# Fitting a helical minibinder to a plant transposase-like protein

How can a helical binder grip a surface made largely of loops, where greasy side chains lie among acidic groups and bare backbone? That is the problem posed by this site on a Transposase Tnp1/En/Spm-like domain-containing protein from Brassicaceae. All structures and outcomes here come from computation, not from measurements of binding.

Target sequence: MSESTSTSSQHKSTPYQHVKEDKKCKLLDISGENRVVAEGRWSSNNPEQLVHFVPLGHNAVRVWVDVVKVNDTAVWKPTSAIEGMEDAIGTTIAWPEDKVVIF

Starting 89-residue minibinder: MSIEEIKEILEIKEIILKNQIEILEILWKILRKIRELIKKYAEEGNYEAFEILSKLYTEFREKTNEFQQAAEEKYKEFEKEKKELEEKQ

Modelled complex:
């Protein structure tokens, strides 16, 4: 017996050292076509998470936007400073959960 | 601490947060303008200006995100404190 395998290395109250891998994701068009409009990283689905000071809410995902694929894409919940997807590059937005694909 | 004293402190925190939110909107608009210039210089083939502005953009964006994260954490703390005060009344 070379080792005693313990499968419970994760703990619910794991403190500060809880590290998760980035989840790359694709953002799908919400305006009718089933196409990829941006790529980024999944950040949170907690409804209380703030996205530019607005609670994320249910059925939404906070995502970091890394690459824009369709330049004229509007963000789902725009502000005066963040209206188009290009404004969102390098920060977070809310996107409908059913339009975010993890890969 | 009395209810009235707590209310006065929360009023100041609210003013601070409101102003931080307004500042952040300005910072994101500045970042939009820098990105527009980066695109312009890339199209013009001015690679020196493109590189300088790209580095500035990345650094400024990182600091703006840090400021926003800190302000959002304080906003959540403020909302919790406000809810706790309302429950004492």
């Amino acid at each position: 017996m070379s080792e005693s395998t313990s499968t419970s290395s994760q703990h619910k109250s794991t403190p500060y050292q809880h590290v998760k891998e980035d989840k790359k994701c694709k953002l799908l068009d919400i305006s009718g076509e089933n196409r990829v409009v941006a790529e980024g990283r999944w950040s949170s689905n907690n409804p209380e998470q703030l996205v530019h000071f607005v609670p994320l809410g249910h059925n939404a995902v906070r995502v970091w936007v890394d690459v824009v694929k369709v330049n004229d894409t509007a963000v789902w919940k725009p502000t005066s400073a963040i209206e188009g997807m290009e404004d969102a590059i390098g920060t977070t937005i809310a996107w409908p959960e059913d339009k975010v694909v993890i890969f | 601490m009395s209810i009235e004293e707590i209310k006065e402190i929360l009023e100041i925190k609210e003013i601070i947060l409101k102003n931080q939110i307004e500042i952040l909107e300005i910072l994101w608009k500045i970042l939009r303008k820098i990105r527009e210039l980066i695109k312009k210089y890339a199209e013009e083939g001015n690679y020196e200006a493109f590189e300088i502005l790209s580095k500035l953009y990345t650094e400024f964006r990182e600091k703006t995100n840090e400021f926003q994260q800190a302000a959002e954490e304080k906003y959540k703390e403020f909302e919790k404190e406000k809810k706790e005060l309302e429950e004492k009344q």

Each variant changes the running best, initially the starting design, and is compared with it. Residues belong to the binder unless marked as the target's.

## Around the target's aromatic residues

Problem: Is the variant with threonine in place of Ile21 and glycine in place of Leu24 predicted to strengthen or weaken binding?

Solution: Neither; predicted binding stays about the same, and the running best stands. Both original helix 1 residues touch target Phe53. Threonine keeps that contact while glycine loses it, suggesting that this edge tolerates less hydrophobic bulk.

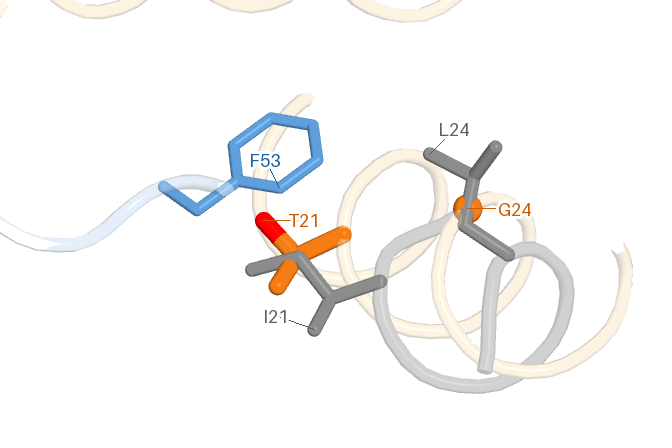
Threonine in place of Ile21 and glycine in place of Leu24 near target Phe53, with old side chains gray, new ones orange and target residues blue. These views use one predicted model apiece and draw its polar contacts as dashes; the text goes by what most predictions agree on, which may be fewer bonds.

Problem: Is histidine in place of Asn65, with valine in place of Lys76, harmful or helpful?

Solution: Very harmful, by prediction. On helix 2, histidine still touches target Trp64 but loses asparagine's hydrogen bonds to target Thr91 and the Gly90 backbone. Valine preserves contact with target Leu50. A poorly fitting ring at 65 is plausible, though neither change is isolated.

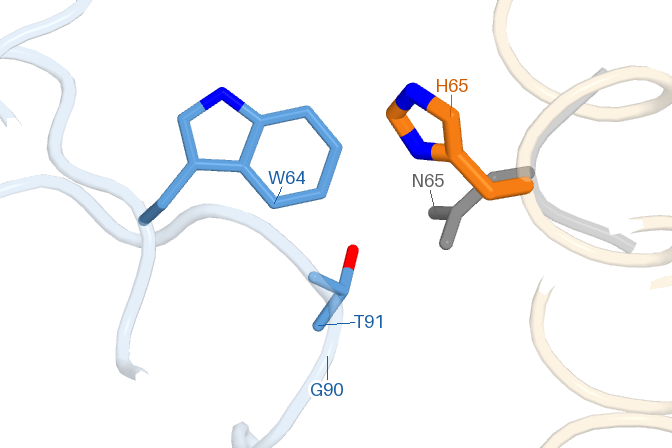
Histidine in place of Asn65, with target Trp64, Gly90 and Thr91.

Problem: Does isoleucine in place of Leu17, with lysine in place of Ile21, give the target a stronger partner?

Solution: Yes, a stronger predicted partner, and this becomes the running best. Position 17 makes no steady target contact before or after, and lysine touches target Phe53 as isoleucine does. The contacts do not explain the gain.

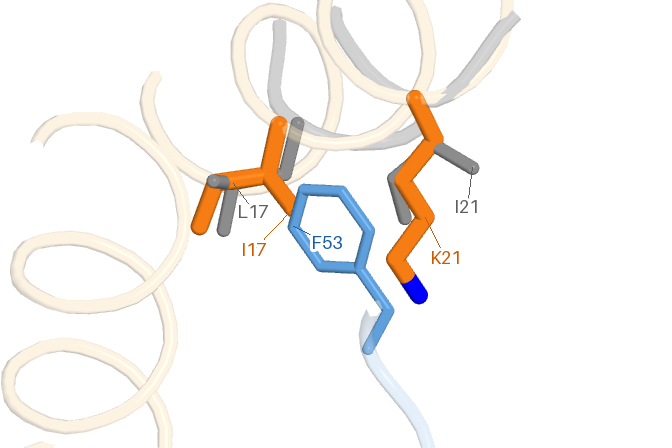
Lysine in place of Ile21 and isoleucine in place of Leu17, with target Phe53.

## Along helix 1

Problem: Is valine in place of Lys29, with tyrosine in place of Lys39, cause for worry or reassurance?

Solution: Worry; binding is predicted to worsen. Valine loses lysine's contact with target Ser80 and Ala81. At 39, a salt bridge to target Glu86 gives way to a hydrogen bond and packing. Either the shorter reach or the lost charge could be responsible.

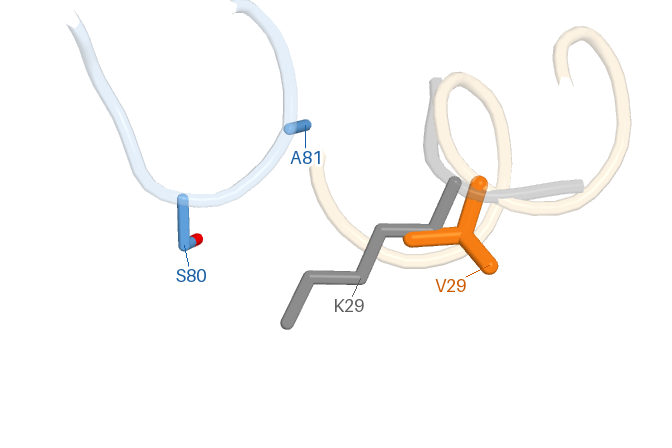
Valine in place of Lys29, with target Ser80 and Ala81.

Problem: Is arginine in place of Lys21 predicted to strengthen or weaken binding?

Solution: Neither; predicted binding is about the same, so lysine stays. Each offers a long, positively tipped chain that rests against target Phe53.

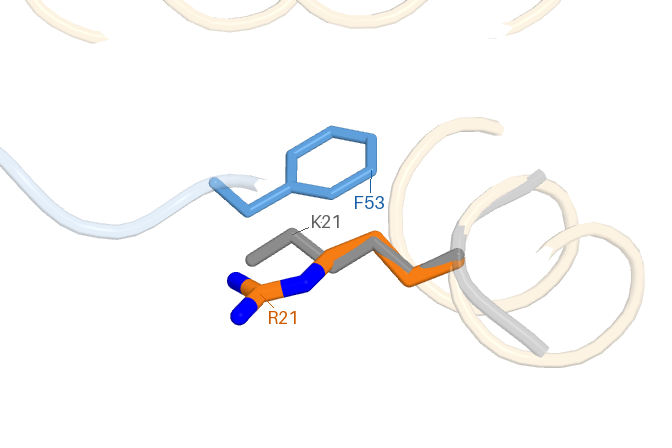
Arginine in place of Lys21, with target Phe53.

Problem: Is serine in place of Lys29, with lysine in place of Arg35, harmful or helpful?

Solution: Predicted to be very harmful. In the running best, Lys29 touches target Ser80 and Ala81, while Arg35 bonds to the target's Glu86 backbone and pairs with its Asp87. The variant cannot be placed reliably on the target, so its contacts are unknown.

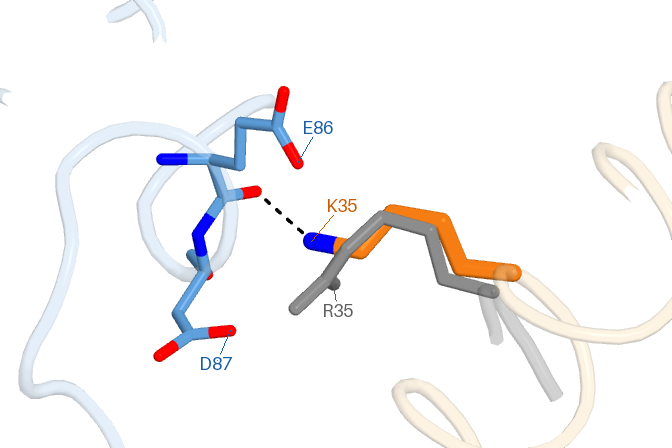
Lysine in place of Arg35, with target Glu86 and Asp87.

Problem: Does glutamine in place of Arg32, with phenylalanine in place of Tyr57, make a stronger partner?

Solution: No, a far weaker one is predicted. Arg32 bonds to the target's Ser80 and Ala81 backbone and forms salt bridges with its Glu83 and Asp87. Neutral glutamine hydrogen-bonds to Ala81 and Asp87 but forms no salt bridge. Position 57 also loses a glancing contact with target Ile89. The missing charge may matter, but the changes come together.

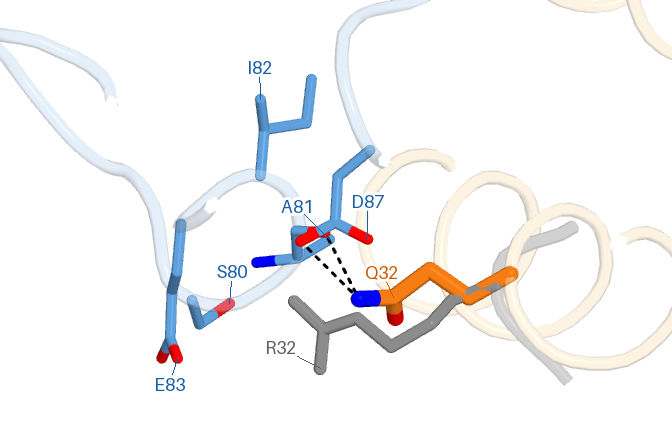
Glutamine in place of Arg32, with target Ser80, Ala81, Glu83 and Asp87.

Problem: Is tyrosine in place of Arg35 cause for worry or reassurance?

Solution: Worry; modelled binding weakens. The ring settles against target Ile89, giving up arginine's bond to the target's Glu86 backbone and salt bridge with its Asp87. A flexible cation probably suits these acidic surroundings better.

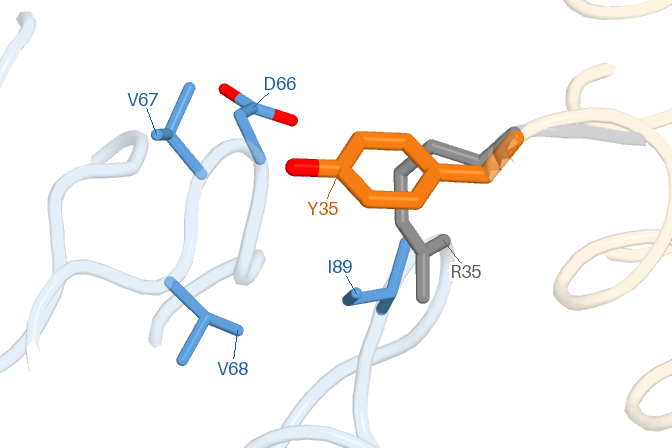
Tyrosine in place of Arg35, with target Val67, Val68 and Ile89 and the old binder overlaid on the new pose.

Problem: Is threonine in place of Ile26, with phenylalanine in place of Trp28, predicted to strengthen or weaken binding?

Solution: Predicted to strengthen it, giving a new running best. Neither residue at 26 steadily touches the target. The smaller ring at 28 keeps target His52 and Ile82 and trades Thr91 for Ala81. Tyr57 and Arg61 gain hydrogen bonds to the target's backbone. The helices may sit more snugly, though neither change can take sole credit.

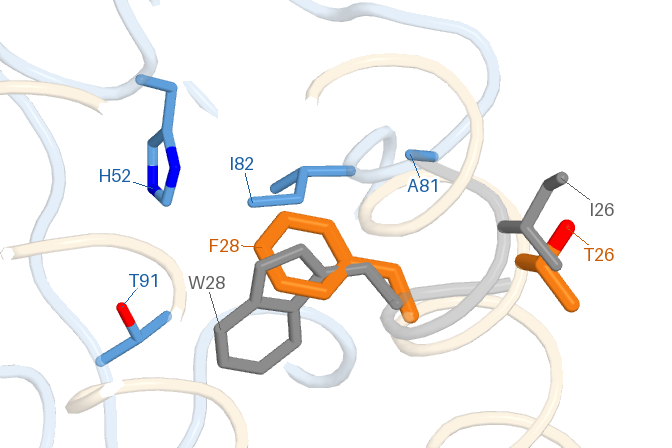
Phenylalanine in place of Trp28 and threonine in place of Ile26, with target His52, Ala81, Ile82 and Thr91.

## Along helix 2

Problem: Is aspartate in place of Ala71 harmful or helpful?

Solution: Strongly harmful in the prediction. Both residues touch target Phe53, but aspartate presses a carboxylate against the ring where alanine offers a methyl group. Shielding that charge from water is probably costly.

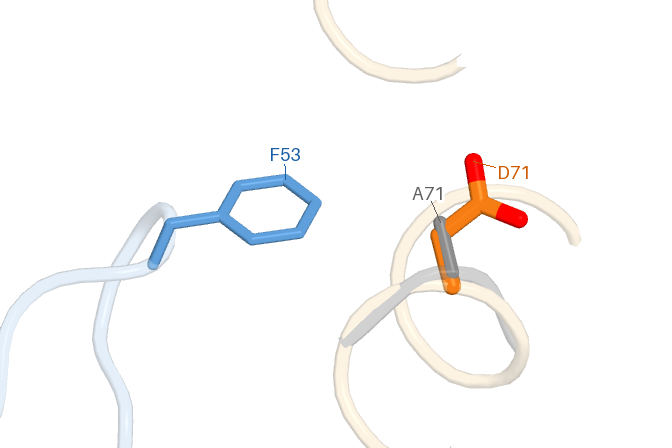
Aspartate in place of Ala71, with target Phe53.

Problem: Does lysine in place of Arg61 make a stronger partner?

Solution: No, a weaker predicted one. Lysine keeps arginine's bond to the target's Ile89 backbone and contact with its Gly90, but loses the Asp87 backbone bond and the Thr91 contact. It may fit this patch less closely despite carrying the same charge.

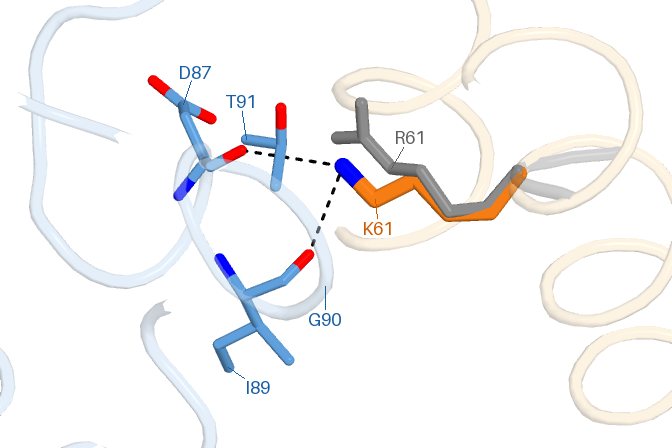
Lysine in place of Arg61, with target Asp87, Ile89, Gly90 and Thr91 and the old binder overlaid on the new pose.

Problem: Is isoleucine in place of Glu72 cause for worry or reassurance?

Solution: Worry; binding is expected to decline. Isoleucine still touches target Leu50 and Phe53 but cannot make glutamate's hydrogen bonds to the target's His52 and Phe53 backbone. Even among greasy side chains, that backbone seems to need a polar partner.

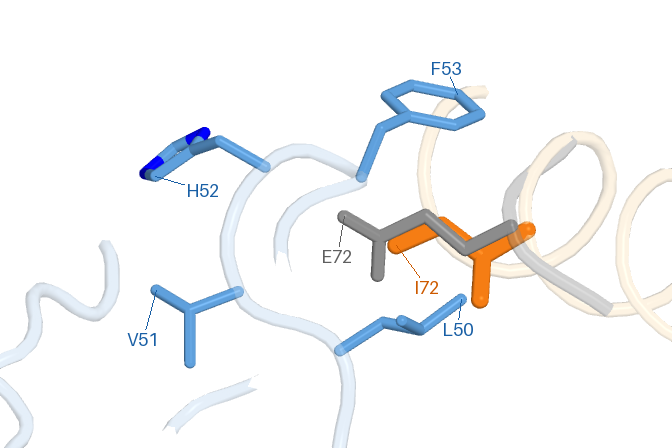
Isoleucine in place of Glu72, with target Leu50, His52 and Phe53.

Problem: Is asparagine in place of Lys76 predicted to strengthen or weaken binding?

Solution: Neither; predicted binding hardly moves, and lysine stays. Both touch target Leu50, so the charge appears dispensable. This tolerance hints that His65 is the costlier change in the earlier pairing with Val76.

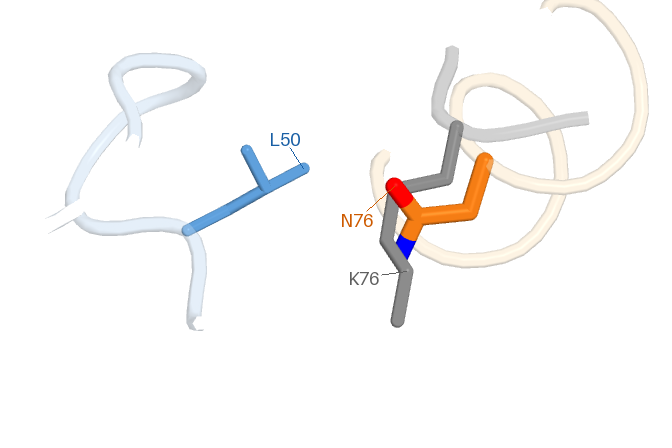
Asparagine in place of Lys76, with target Leu50.

## Across both helices

Problem: Is threonine in place of Arg32 harmful or helpful?

Solution: Very harmful to the modelled complex. Threonine only grazes target Asp87, losing that salt bridge and the bonds to the target's Ser80 and Ala81 backbone. This lone change, consistent with the glutamine variant, suggests that position 32 needs reach and positive charge.

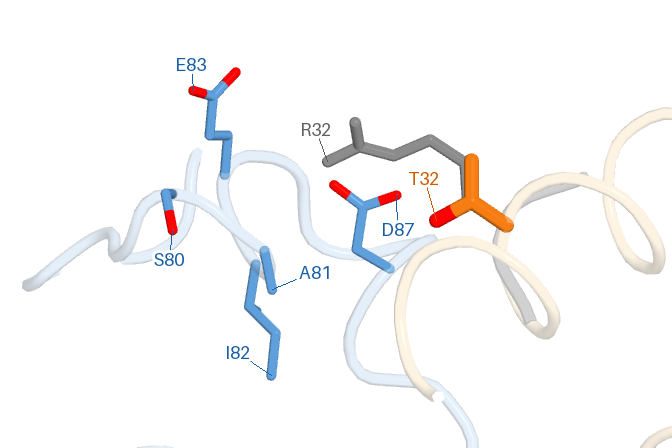
Threonine in place of Arg32, with target Ser80, Ala81 and Asp87.

Problem: Does phenylalanine in place of Arg61 make a stronger partner?

Solution: No, a much weaker one is predicted. The ring touches target Ile89, Gly90 and Thr91, while arginine's backbone bonds vanish, as does the salt bridge from Lys39 to target Glu86. A broad, rigid side chain may fit badly here.

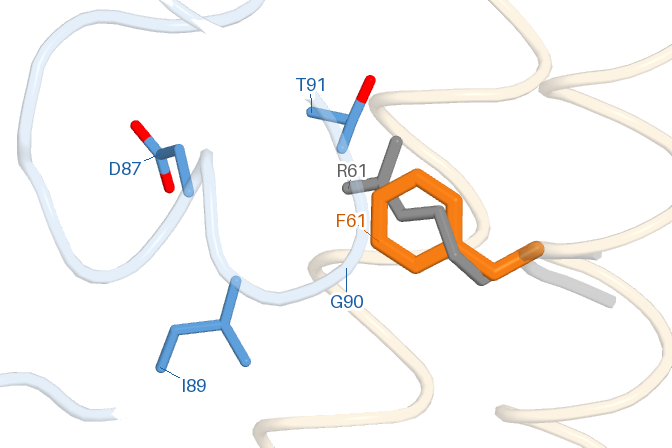
Phenylalanine in place of Arg61, with target Asp87, Ile89, Gly90 and Thr91.

Problem: Is glutamine in place of Asn65 cause for worry or reassurance?

Solution: Worry; predicted binding worsens sharply. Glutamine keeps the bond to the target's Gly90 backbone and touches its Trp64, but Tyr57 and Arg61 lose their bonds to the target's backbone. As with histidine, a larger residue may disturb a close fit.

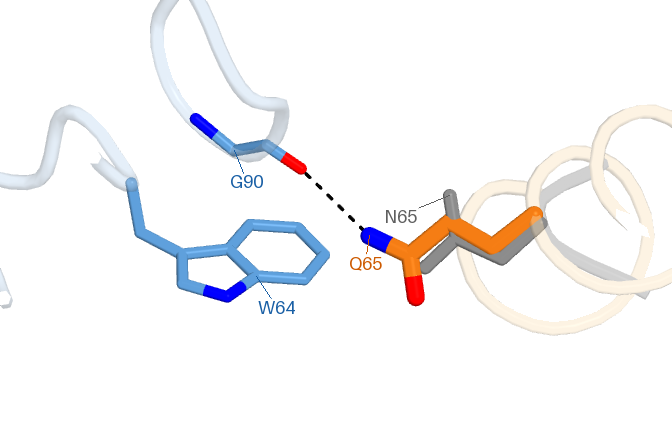
Glutamine in place of Asn65, with target Trp64 and Gly90 and the old binder overlaid on the new pose.

Problem: Is isoleucine in place of Lys39, with valine in place of Gln68, predicted to strengthen or weaken binding?

Solution: Predicted to weaken it. Isoleucine loses the salt bridge to target Glu86, and valine merely touches target His52, where glutamine forms a hydrogen bond. Either lost polar interaction could contribute.

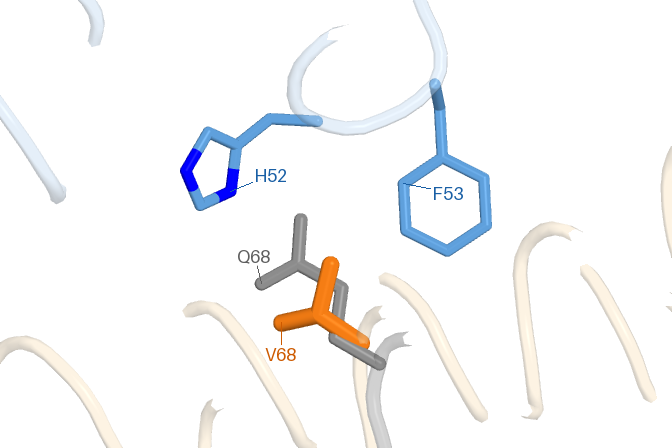
Valine in place of Gln68, with target His52 and Phe53.

Problem: Is methionine in place of Arg61 harmful or helpful?

Solution: Helpful by prediction, and it becomes the running best. Methionine gives up arginine's backbone bonds yet still lies against target Gly90 and Thr91, while Glu25 gains a bond to target Ser80. Set beside lysine and phenylalanine, it suggests that a flexible, nonpolar fit matters more here than hydrogen bonding.

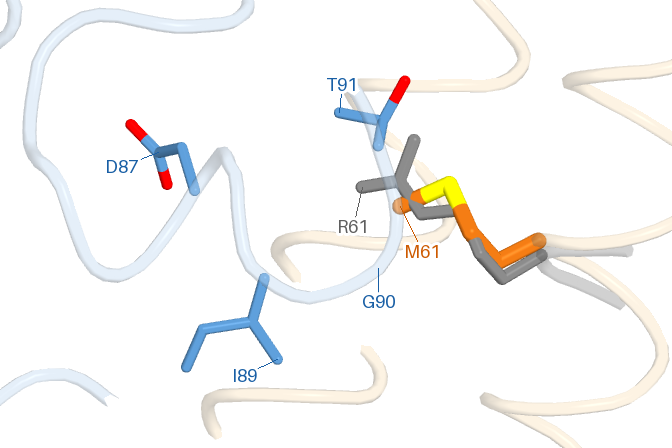
Methionine in place of Arg61, with target Asp87, Ile89, Gly90 and Thr91.

Problem: Does arginine in place of Lys21, with isoleucine in place of Tyr75, make a stronger partner?

Solution: No, a weaker predicted one. Position 21 still touches target Phe53. Tyrosine spans target Leu50 and Phe53, whereas isoleucine reaches only Phe53, and Lys76 loses Leu50 too. Since Arg21 alone is neutral in an earlier variant, the missing ring is the likelier cause.

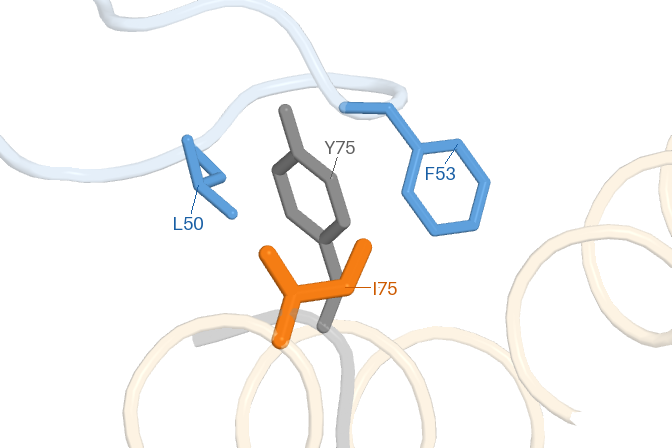
Isoleucine in place of Tyr75, with target Leu50 and Phe53.

## What this target wants

The overall best carries Ile17, Lys21, Thr26, Phe28 and Met61. It is predicted to bind far better than the starting design, through a confidently modelled interface.

Final sequence: MSIEEIKEILEIKEIIIKNQKEILETLFKILRKIRELIKKYAEEGNYEAFEILSKLYTEFMEKTNEFQQAAEEKYKEFEKEKKELEEKQ

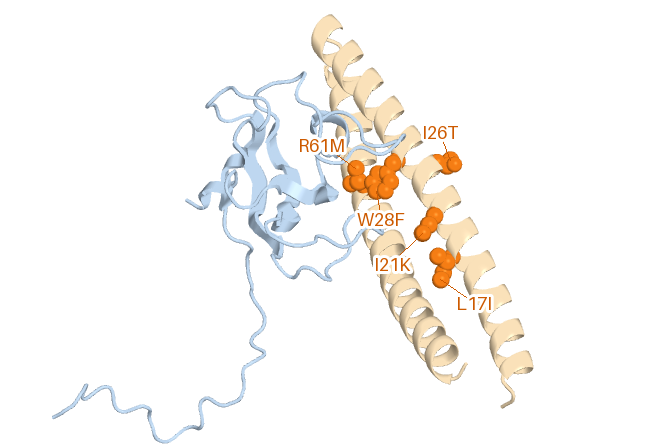
The final complex, with the target pale blue, the binder pale orange and side chains that differ from the start as orange spheres.

Along the target's stretch from Ser80 to Asp87, the predictions favor long, positive side chains. Arg32 has the clearest support, reaching both backbone and acid. Arginine also outperforms tyrosine at 35, while the evidence for Lys29 and Lys39 comes only from paired changes.

Over target Gly90 and Thr91, they favor flexible methionine at 61 and the short amide of Asn65, with Phe28 nearby against target His52 and Ile82. Around target Leu50 and Phe53, they favor small, nonpolar Ala71, a backbone-bonding Glu72 and probably the ring of Tyr75. Positions 21 and 76 appear more forgiving.

The predictions argue against a short, neutral residue at 32, lysine or phenylalanine at 61, extra bulk at 65, a negative charge at 71 and a purely hydrophobic side chain at 72.